# Single substitutions in an antibody Fv against a Tenacibaculum TonB-dependent receptor

The target, a TonB-dependent receptor from Tenacibaculum, or possibly one domain of it: MFKKTPFFFLMIFSVALSAQISLKGKVYDEYLDPLPNVSIKSLQSTAATTSTSAGDFTLIIARKLPCIIQVSATGHKKEVIQIKSLDQELNIVLKELK

The starting Fv, with heavy and light variable domains: VH: QVQLQESGPGLVKPSETLSLTCTVSGFSISQGDWHWVRQAPGKGLEWLGVIEEDGDTNYNTPFTSRLTISVDTSKNQFSLKLSSVTAADTAVYYCARSFSGFISHWGQGTLVTVSS VL: EIVLTQSPDFQSVTPKEKVTITCRASQSVSDDLHWYQQKPDQSPKLLIKHASSLYSGIPSRFSGSGSGTDFTLTINSLEAEDAATYYCQQEDNNRLTFGQGTKLEIK

In silico complex, binder last:
Amino acid sequence: MFKKTPFFFLMIFSVALSAQISLKGKVYDEYLDPLPNVSIKSLQSTAATTSTSAGDFTLIIARKLPCIIQVSATGHKKEVIQIKSLDQELNIVLKELK
Amino acid sequence: QVQLQESGPGLVKPSETLSLTCTVSGFSISQGDWHWVRQAPGKGLEWLGVIEEDGDTNYNTPFTSRLTISVDTSKNQFSLKLSSVTAADTAVYYCARSFSGFISHWGQGTLVTVSS
Amino acid sequence: EIVLTQSPDFQSVTPKEKVTITCRASQSVSDDLHWYQQKPDQSPKLLIKHASSLYSGIPSRFSGSGSGTDFTLTINSLEAEDAATYYCQQEDNNRLTFGQGTKLEIK
């Protein structure tokens, strides 16, 4: 008596991963010193990161440009930036609050 | 970290072209606004011009016919050419970077003497 | 074109005294007015940005004030090391203008 076992199609679990990109950059103060612990957030998702002690950041987002990010640090003016391409590193310079 | 350094001949003959290069280290020249400023001996600071991030230039009015500012992103450098020089062009030449209306970084300055 | 006129051109001062330098713009520059110190044989150094914001590492005896056309740089207790030439600078669409400079000497 043979029981037919259905083949379960293995769902391709990597579909979401193949739709992601990395935004890489560096955040500076007005004197071009690296800014650590800067908040970088997507305004179009829950994606967020912070800059390193060297000011570097990597933000993982869905592969869809343009995207809008918010960059903020204590004592500095918040910046909202539209990213249209990935062909250059992001160099973000924050203005001081008065 | 970020440094600007002028280089070029210290002596230029009258009627020739003064040519200087500013080498930028620690930051990409493809981003920012880059200026040349000069100072004749015992005199004040005189703005010459700027090359903007997009490659557009803006020159101080007395220099519009003689001045060319250009950028070489592969070398992280920008340059000054001032044609038809006279003794009045003898000065210390500074390269500079501006941000938010102020100059954030100055080069060390290089003296150029125009003399026969 | 915007012209910046500093006053005085030259001042001889005694240490510990208060020093005031003025900069007048030919038309309003809002707060886009910046101050630089230049010691002999050195590059200029930023002291104050946007009229009143002290640059990091500059001694608190330096202060700036003003808006529009009339600006003041103040040194509240002059030190010997403050002997230098001081310049104001404005920016308009990436065009820069400097004042003619104010030279401070120590008596």
């Amino acid at each position: 008596m043979f029981k037919k076992t259905p083949f379960f199609f293995l769902m391709i679990f990597s579909v979401a991963l193949s739709a992601q990109i990395s935004l890489k950059g560096k955040v500076y103060d007005e004197y071009l010193d690296p800014l650590p612990n800067v908040s970088i957030k997507s305004l179009q998702s829950t994606a967020a990161t912070t800059s390193t002690s060297a000011g570097d950041f990597t933000l993982i987002i869905a592969r869809k440009l343009p995207c809008i990010i918010q960059v903020s640090a204590t004592g500095h003016k918040k910046e909202v930036i539209q990213i249209k391409s990935l062909d250059q590193e992001l160099n973000i310079v924050l203005k001081e609050l008065k | 970290q970020v440094q600007l350094q002028e280089s070029g001949p210290g002596l230029v003959k009258p009627s020739e072209t003064l040519s200087l290069t500013c080498t930028v280290s620690g930051f990409s020249i493809s981003q920012g606004d880059w200026h040349w400023v000069r100072q004749a001996p015992g005199k004040g600071l005189e703005w010459l011009g700027v090359i903007e991030e997009d490659g557009d230039t803006n020159y101080n009015t007395p220099f519009t016919s003689r001045l060319t500012i250009s950028v070489d992103t592969s070398k992280n450098q920008f340059s000054l050419k001032l044609s038809s020089v006279t003794a009045a062009d003898t000065a210390v030449y500074y390269c500079a970077r501006s941000f938010s209306g102020f100059i954030s970084h100055w080069g060390q300055g290089t003296l150029v003497t125009v003399s026969s | 074109e915007i012209v910046l006129t500093q006053s005085p051109d030259f001042q001889s001062v005694t240490p510990k005294e208060k020093v005031t330098i003025t900069c007048r713009a030919s038309q309003s520059v809002s707060d886009d007015l910046h101050w630089y110190q230049q010691k002999p044989d050195q590059s200029p150094k930023l002291l104050i940005k946007h009229a009143s914001s002290l640059y990091s590492g500059i001694p608190s005896r330096f202060s700036g004030s003003g808006s529009g056309t009339d600006f003041t740089l103040t040194i509240n207790s002059l030190e010997a090391e403050d002997a230098a030439t001081y310049y104001c600078q404005q920016e308009d669409n990436n065009r820069l203008t400097f004042g003619q400079g104010t030279k401070l000497e120590i008596k």

The site comprised target Tyr28, Asn91 and Val93 on strands, and Glu30, Tyr31, Leu32, Lys95, Glu96 and Lys98 in loops. Numbering runs sequentially along each chain and follows no antibody convention. All structures and effects on binding were computed, and none was measured. Each variant was compared with the working design, the best one up to that point.

## 1. Heavy F27I

Heavy Phe27, in CDR-H1, had no assignable partners, because the starting Fv could not be placed reliably on the target. The F27I variant showed reduced predicted binding. Its placement was also uncertain, so no contact could explain the cost of trading a ring for a branched aliphatic side chain. The starting design stayed.

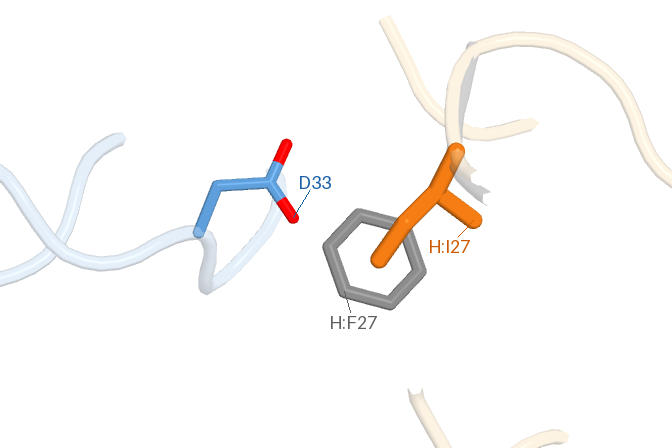
Heavy F27I near target Asp33, with the old binder laid onto the new pose, the old side chain gray, the new one orange and the target blue. Throughout, dashed lines are the polar contacts of just the one model drawn; only those that persist from model to model count as bonds in the text.

## 2. Light K49R

Light Lys49, a framework residue just before CDR-L2, likewise had no defined contacts. After K49R, the Fv was predicted to bind more loosely. Arginine kept the positive charge on a bulkier group, but without a dependable model of either complex the cause remained open. Lysine was retained.

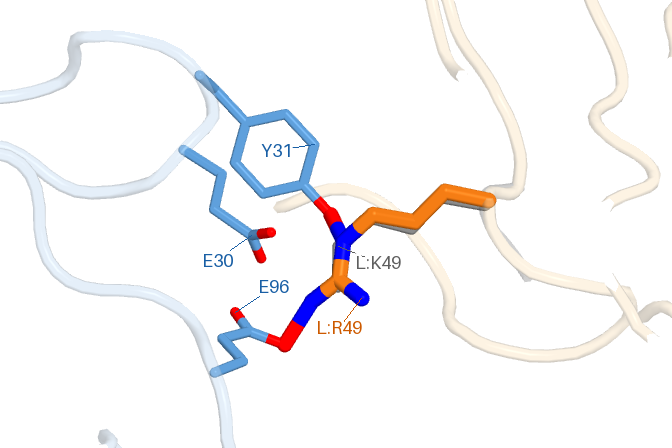
Light K49R with target Glu30, Tyr31 and Glu96, the old binder laid onto the new pose.

## 3. Heavy S104T

Heavy Ser104 lay in CDR-H3, its partners unknown, and threonine added a methyl group while keeping the hydroxyl. For S104T, the affinity prediction pointed up. The Fv now adopted a credible pose, with heavy Thr104 resting against target Tyr31. The methyl probably offered that ring some nonpolar surface, and beta branching may have steadied the loop. This variant became the working design.

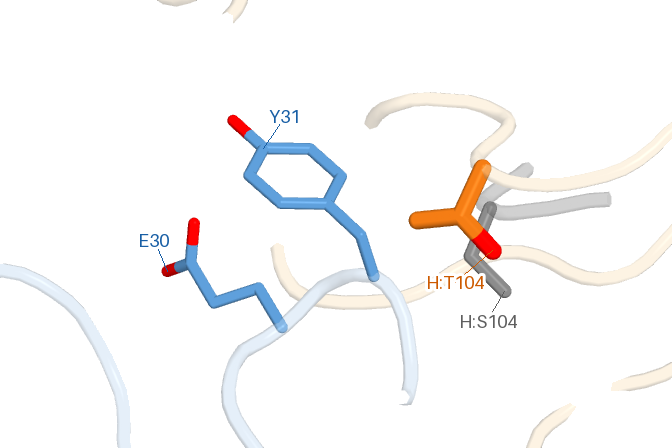
Heavy S104T with target Glu30 and Tyr31.

## 4. Heavy F27Q

In the new working design, heavy Phe27 lay against target Tyr28, Leu32 and Asn91. When F27Q was introduced, the computed result was a large impairment of binding. The variant had no trustworthy pose from which to read contacts. A flexible, polar amide was presumably a poor replacement for a flat ring against tyrosine and leucine, and the substitution was dropped.

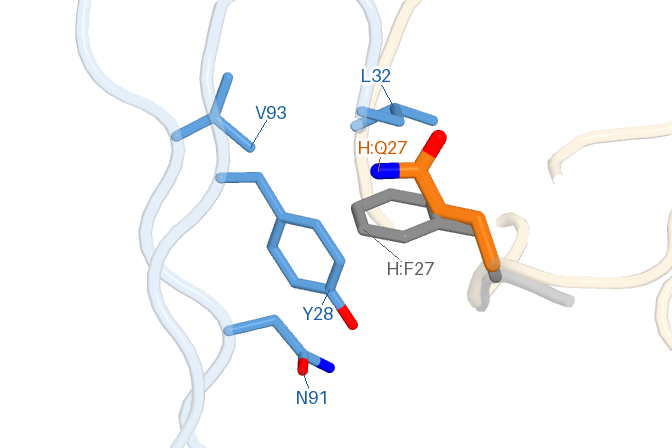
Heavy F27Q with target Tyr28, Leu32, Asn91 and Val93, the variant laid onto the earlier design's pose.

## 5. Heavy F99Y

Heavy Phe99, in CDR-H3, touched target Glu30, Val93 and Lys95. Under F99Y, predicted affinity went down sharply, and the orientation of the Fv became uncertain. Only a hydroxyl had been added, which suggested that the tip of the ring had little spare room, or that a polar group there would be buried without a partner. Phenylalanine stayed.

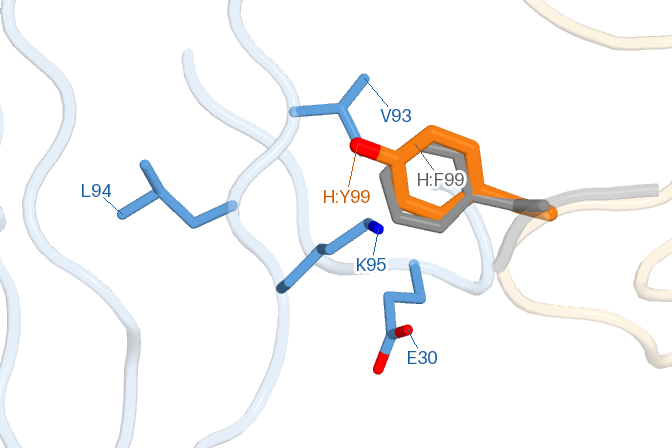
Heavy F99Y with target Glu30, Val93, Leu94 and Lys95.

## 6. Heavy Q31I

Heavy Gln31, in CDR-H1, hydrogen-bonded to the backbone and side chain of target Asn91. The modelled verdict on Q31I was that binding worsened. No reliable complex emerged, but an isoleucine side chain can neither donate nor accept a hydrogen bond, so losing this polar attachment to the strand was the likely cause. The working design was unchanged.

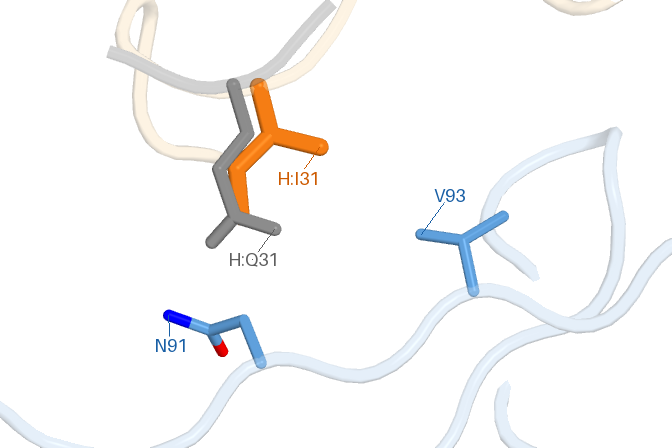
Heavy Q31I with target Asn91 and Val93.

## 7. Heavy R97N

Heavy Arg97, at the base of CDR-H3, hydrogen-bonded to the backbone of target Glu30 and leaned on Leu32. The R97N variant showed weaker predicted binding and could not be positioned with confidence. Asparagine can donate hydrogen bonds, but it was probably too short to reach the same backbone while covering the leucine. Arginine was kept.

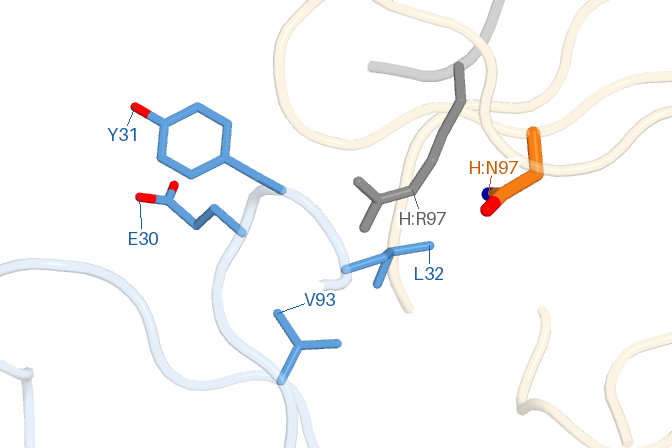
Heavy R97N with target Glu30, Tyr31, Leu32 and Val93.

## 8. Light Y55M

Light Tyr55, in CDR-L2, sat against target Tyr31. After Y55M, the Fv was expected to bind more loosely. Its pose was unresolved, leaving the reason unclear. One possibility was that this position suited a side chain with a polar end, which methionine lacks. The substitution was not carried forward.

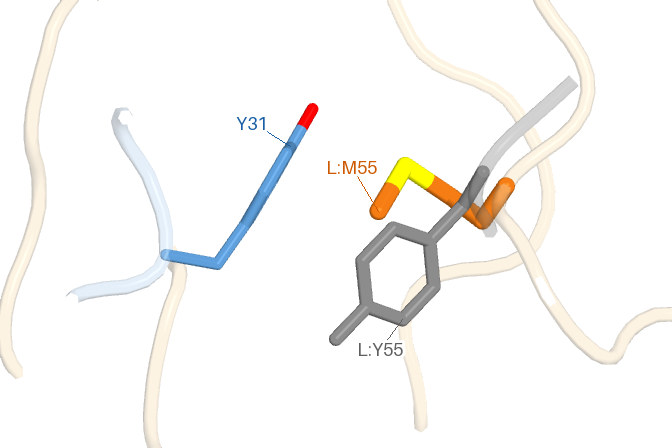
Light Y55M with target Tyr31.

## 9. Heavy F27I

This substitution recurred, now alongside heavy Thr104, with heavy Phe27 contacting target Tyr28, Leu32 and Asn91. The affinity prediction for F27I pointed steeply down, and the defined pose was lost. Hydrophobicity alone seemed insufficient here, as a short, branched side chain probably could not cover the patch as a ring did. The variant was set aside.

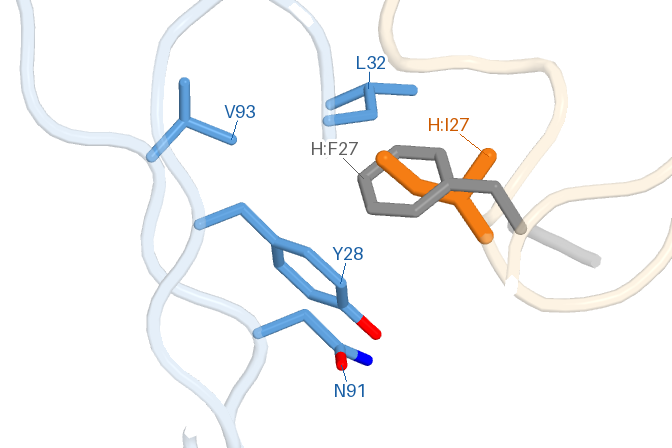
Heavy F27I with target Tyr28, Leu32, Asn91 and Val93.

## 10. Light K49I

In the working design, light Lys49 formed salt bridges with target Glu30 and Glu96, and both hydrogen-bonded to and lay against Tyr31. With K49I introduced, modelled binding was severely impaired, and no convincing pose remained. Removing the charge that met those glutamates was the likely cause. Since arginine had also fared worse in the starting design, the shape of lysine may have mattered along with its charge. Lysine stayed.

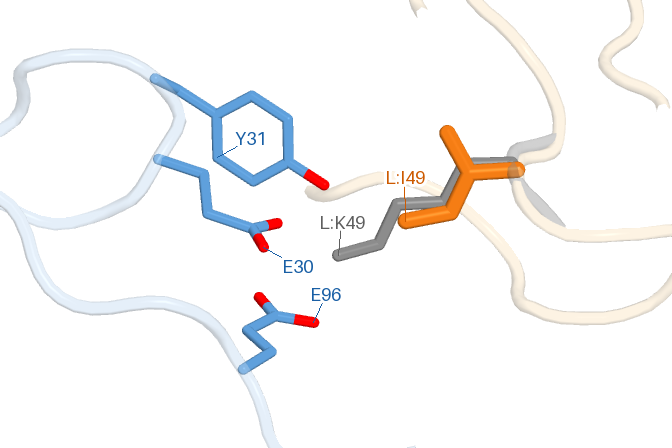
Light K49I with target Glu30, Tyr31 and Glu96, the variant laid onto the earlier design's pose.

## 11. Light Y55K

Light Tyr55, still in contact with target Tyr31, was next replaced by lysine. Under Y55K, predicted affinity went up by a wide margin. Light Lys55 rested on the same target ring, so the contacts alone did not explain the gain. Its methylenes may have preserved the packing while its charge interacted favorably with the ring or the acidic surroundings, something neutral methionine could not offer. The working design became heavy S104T + light Y55K.

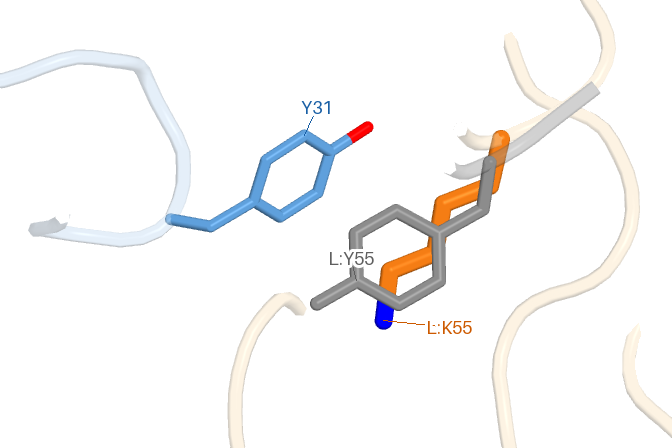
Light Y55K with target Tyr31.

## 12. Heavy F99M

Heavy Phe99 now touched target Leu94 as well as Glu30, Val93 and Lys95. The computed verdict on F99M was poorer binding. Methionine reached target Val93 and Lys95 but gave up Glu30 and Leu94. Elsewhere, heavy Ser100 gained a hydrogen bond to target Glu30, while heavy Phe27 drew away from target Asn91 and light Lys49 lost its hydrogen bond to target Tyr31. Taken with the tyrosine result, this suggested a space best filled by a wholly nonpolar ring, and phenylalanine was retained.

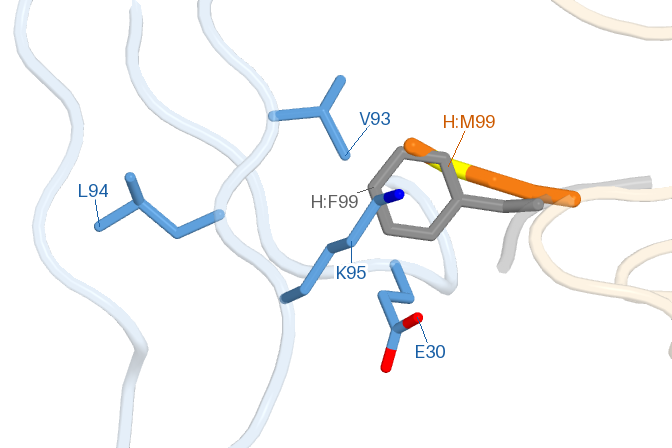
Heavy F99M with target Glu30, Val93, Leu94 and Lys95.

## 13. Heavy F27Y

Heavy Phe27 still covered target Tyr28, Leu32 and Asn91. The F27Y variant showed essentially unchanged predicted binding. Tyrosine kept the same partners, although heavy Gln31 lost its hydrogen bond to the backbone of target Asn91. The ring appeared to be the important feature, and a hydroxyl was tolerated here as it had not been at heavy position 99. With no clear gain, the working design stood.

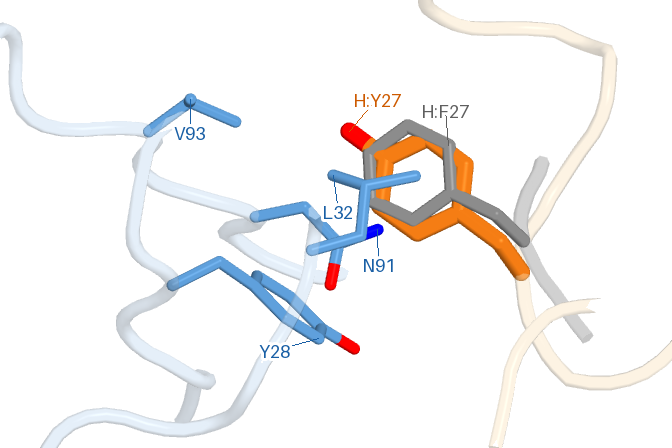
Heavy F27Y with target Tyr28, Leu32, Asn91 and Val93.

## 14. Heavy R97A

Heavy Arg97, bonded to the backbone of target Glu30 and lying along Leu32, was changed to alanine. After R97A, the Fv was predicted to bind much more loosely and had no settled placement. A methyl group could make no hydrogen bond and presumably little of the packing. As with asparagine, the result argued for a long, polar side chain, and arginine stayed.

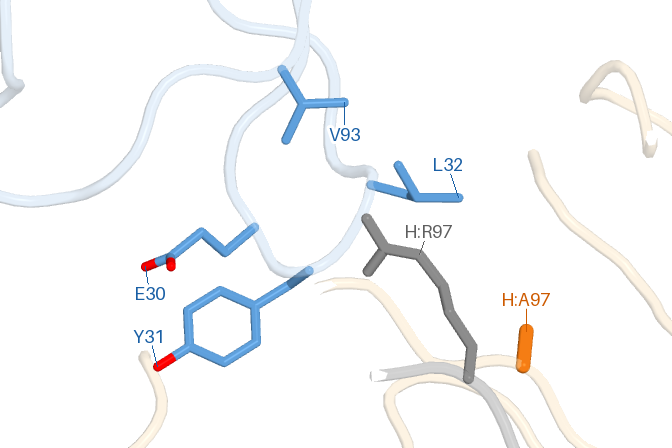
Heavy R97A with target Glu30, Tyr31, Leu32 and Val93.

## 15. Heavy S28G

Heavy Ser28, in CDR-H1, made no persistent contact with the target. For S28G, the affinity prediction was about flat. Glycine found no lasting partner either, and neighboring heavy Phe27 lost touch with target Asn91 at no evident cost. The serine side chain probably contributed little to the interface, but removing it brought no advantage, so it remained.

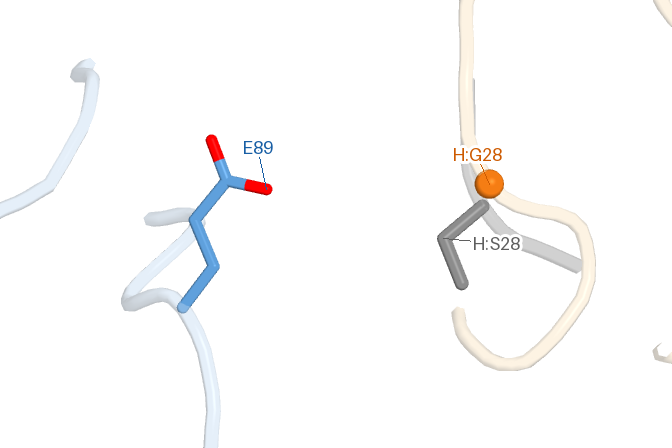
Heavy S28G with target Glu89.

## 16. Light H50E

Light His50, in CDR-L2, grazed target Lys98. When H50E was introduced, the prediction was an improvement in binding. Light Glu50 formed a salt bridge with target Lys95 and a backbone hydrogen bond with Lys98, while light Lys49 lost its hydrogen bond to target Tyr31. Placing a carboxylate beside the lysines of this loop apparently outweighed that loss. The substitution joined the working design.

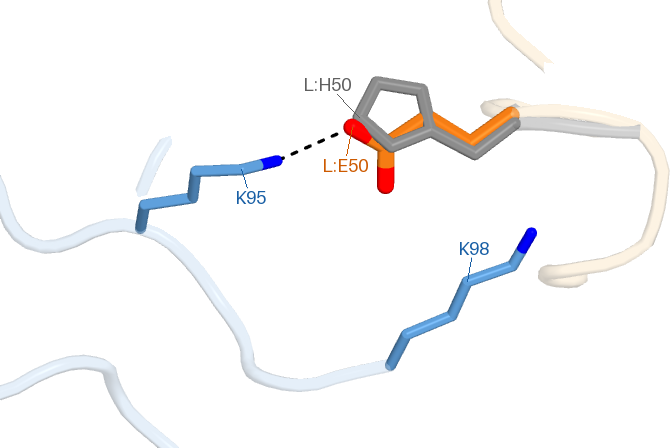
Light H50E with target Lys95 and Lys98.

## 17. Heavy F27H

Heavy Phe27 again met target Tyr28, Leu32 and Asn91 in the updated design. The modelled verdict on F27H was weaker binding. Histidine stayed against target Tyr28 and Leu32 but no longer reached Asn91, and heavy Gln31 lost its hydrogen bond to the Asn91 side chain. The smaller, more polar ring seemed only a partial substitute for phenylalanine or tyrosine, and it was not adopted.

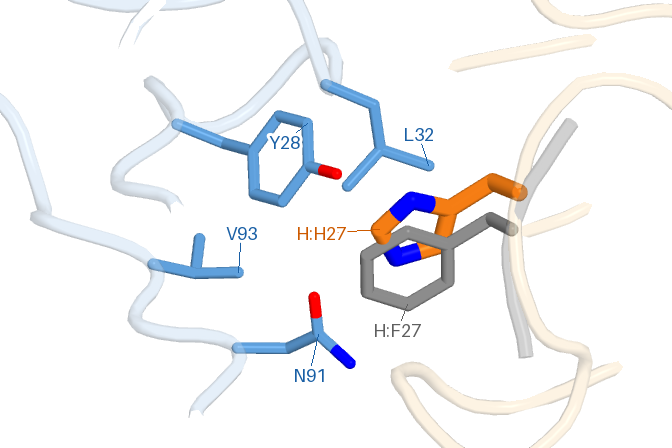
Heavy F27H with target Tyr28, Leu32, Asn91 and Val93.

## The resulting design

The best design overall was heavy S104T + light Y55K + light H50E. Its predicted binding was far better than that of the starting Fv, although the interface was modelled with only moderate confidence.

Its sequence: VH: QVQLQESGPGLVKPSETLSLTCTVSGFSISQGDWHWVRQAPGKGLEWLGVIEEDGDTNYNTPFTSRLTISVDTSKNQFSLKLSSVTAADTAVYYCARSFSGFITHWGQGTLVTVSS VL: EIVLTQSPDFQSVTPKEKVTITCRASQSVSDDLHWYQQKPDQSPKLLIKEASSLKSGIPSRFSGSGSGTDFTLTINSLEAEDAATYYCQQEDNNRLTFGQGTKLEIK

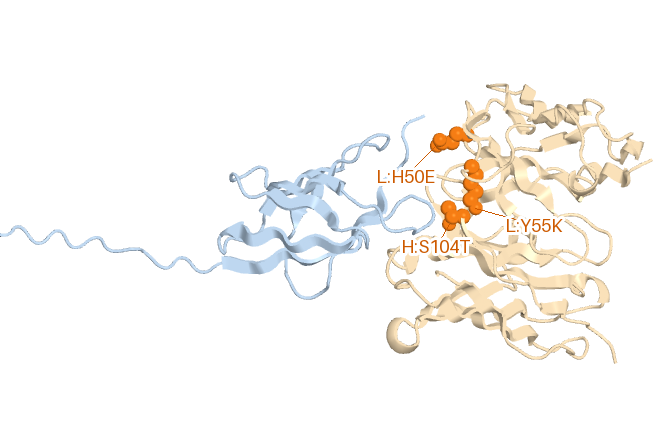
The whole final complex, with the target pale blue, the binder pale orange and the side chains that differ from the start as orange spheres.

## What this target wants from a binder

The predictions favored close packing around target Tyr31 and Leu32. Target Tyr31 was surrounded by heavy Phe102, Thr104 and His105 and by light Leu46 and Lys55, while target Leu32 met heavy Val2, Phe27, Arg97 and His105. Threonine was preferred to serine at heavy 104, and lysine to tyrosine or methionine at light 55. Heavy 27 did best with a six-membered aromatic ring, either phenylalanine or tyrosine, whereas heavy 99, over target Val93, favored phenylalanine alone among the residues tried.

The models also favored long polar side chains that reached the target backbone, namely heavy Gln31 at target Asn91 and heavy Arg97 at target Glu30. The light chain supplied complementary charge: Lys49 paired with target Glu30 and Glu96, Glu50 with target Lys95, and Asp31, which was never varied, with target Lys98.

On these predictions, the changes to avoid were aliphatic or smaller polar residues at heavy 27, a hydroxyl or a flexible chain at heavy 99, shortening heavy Arg97, and replacing heavy Gln31 or light Lys49 with a hydrophobic residue.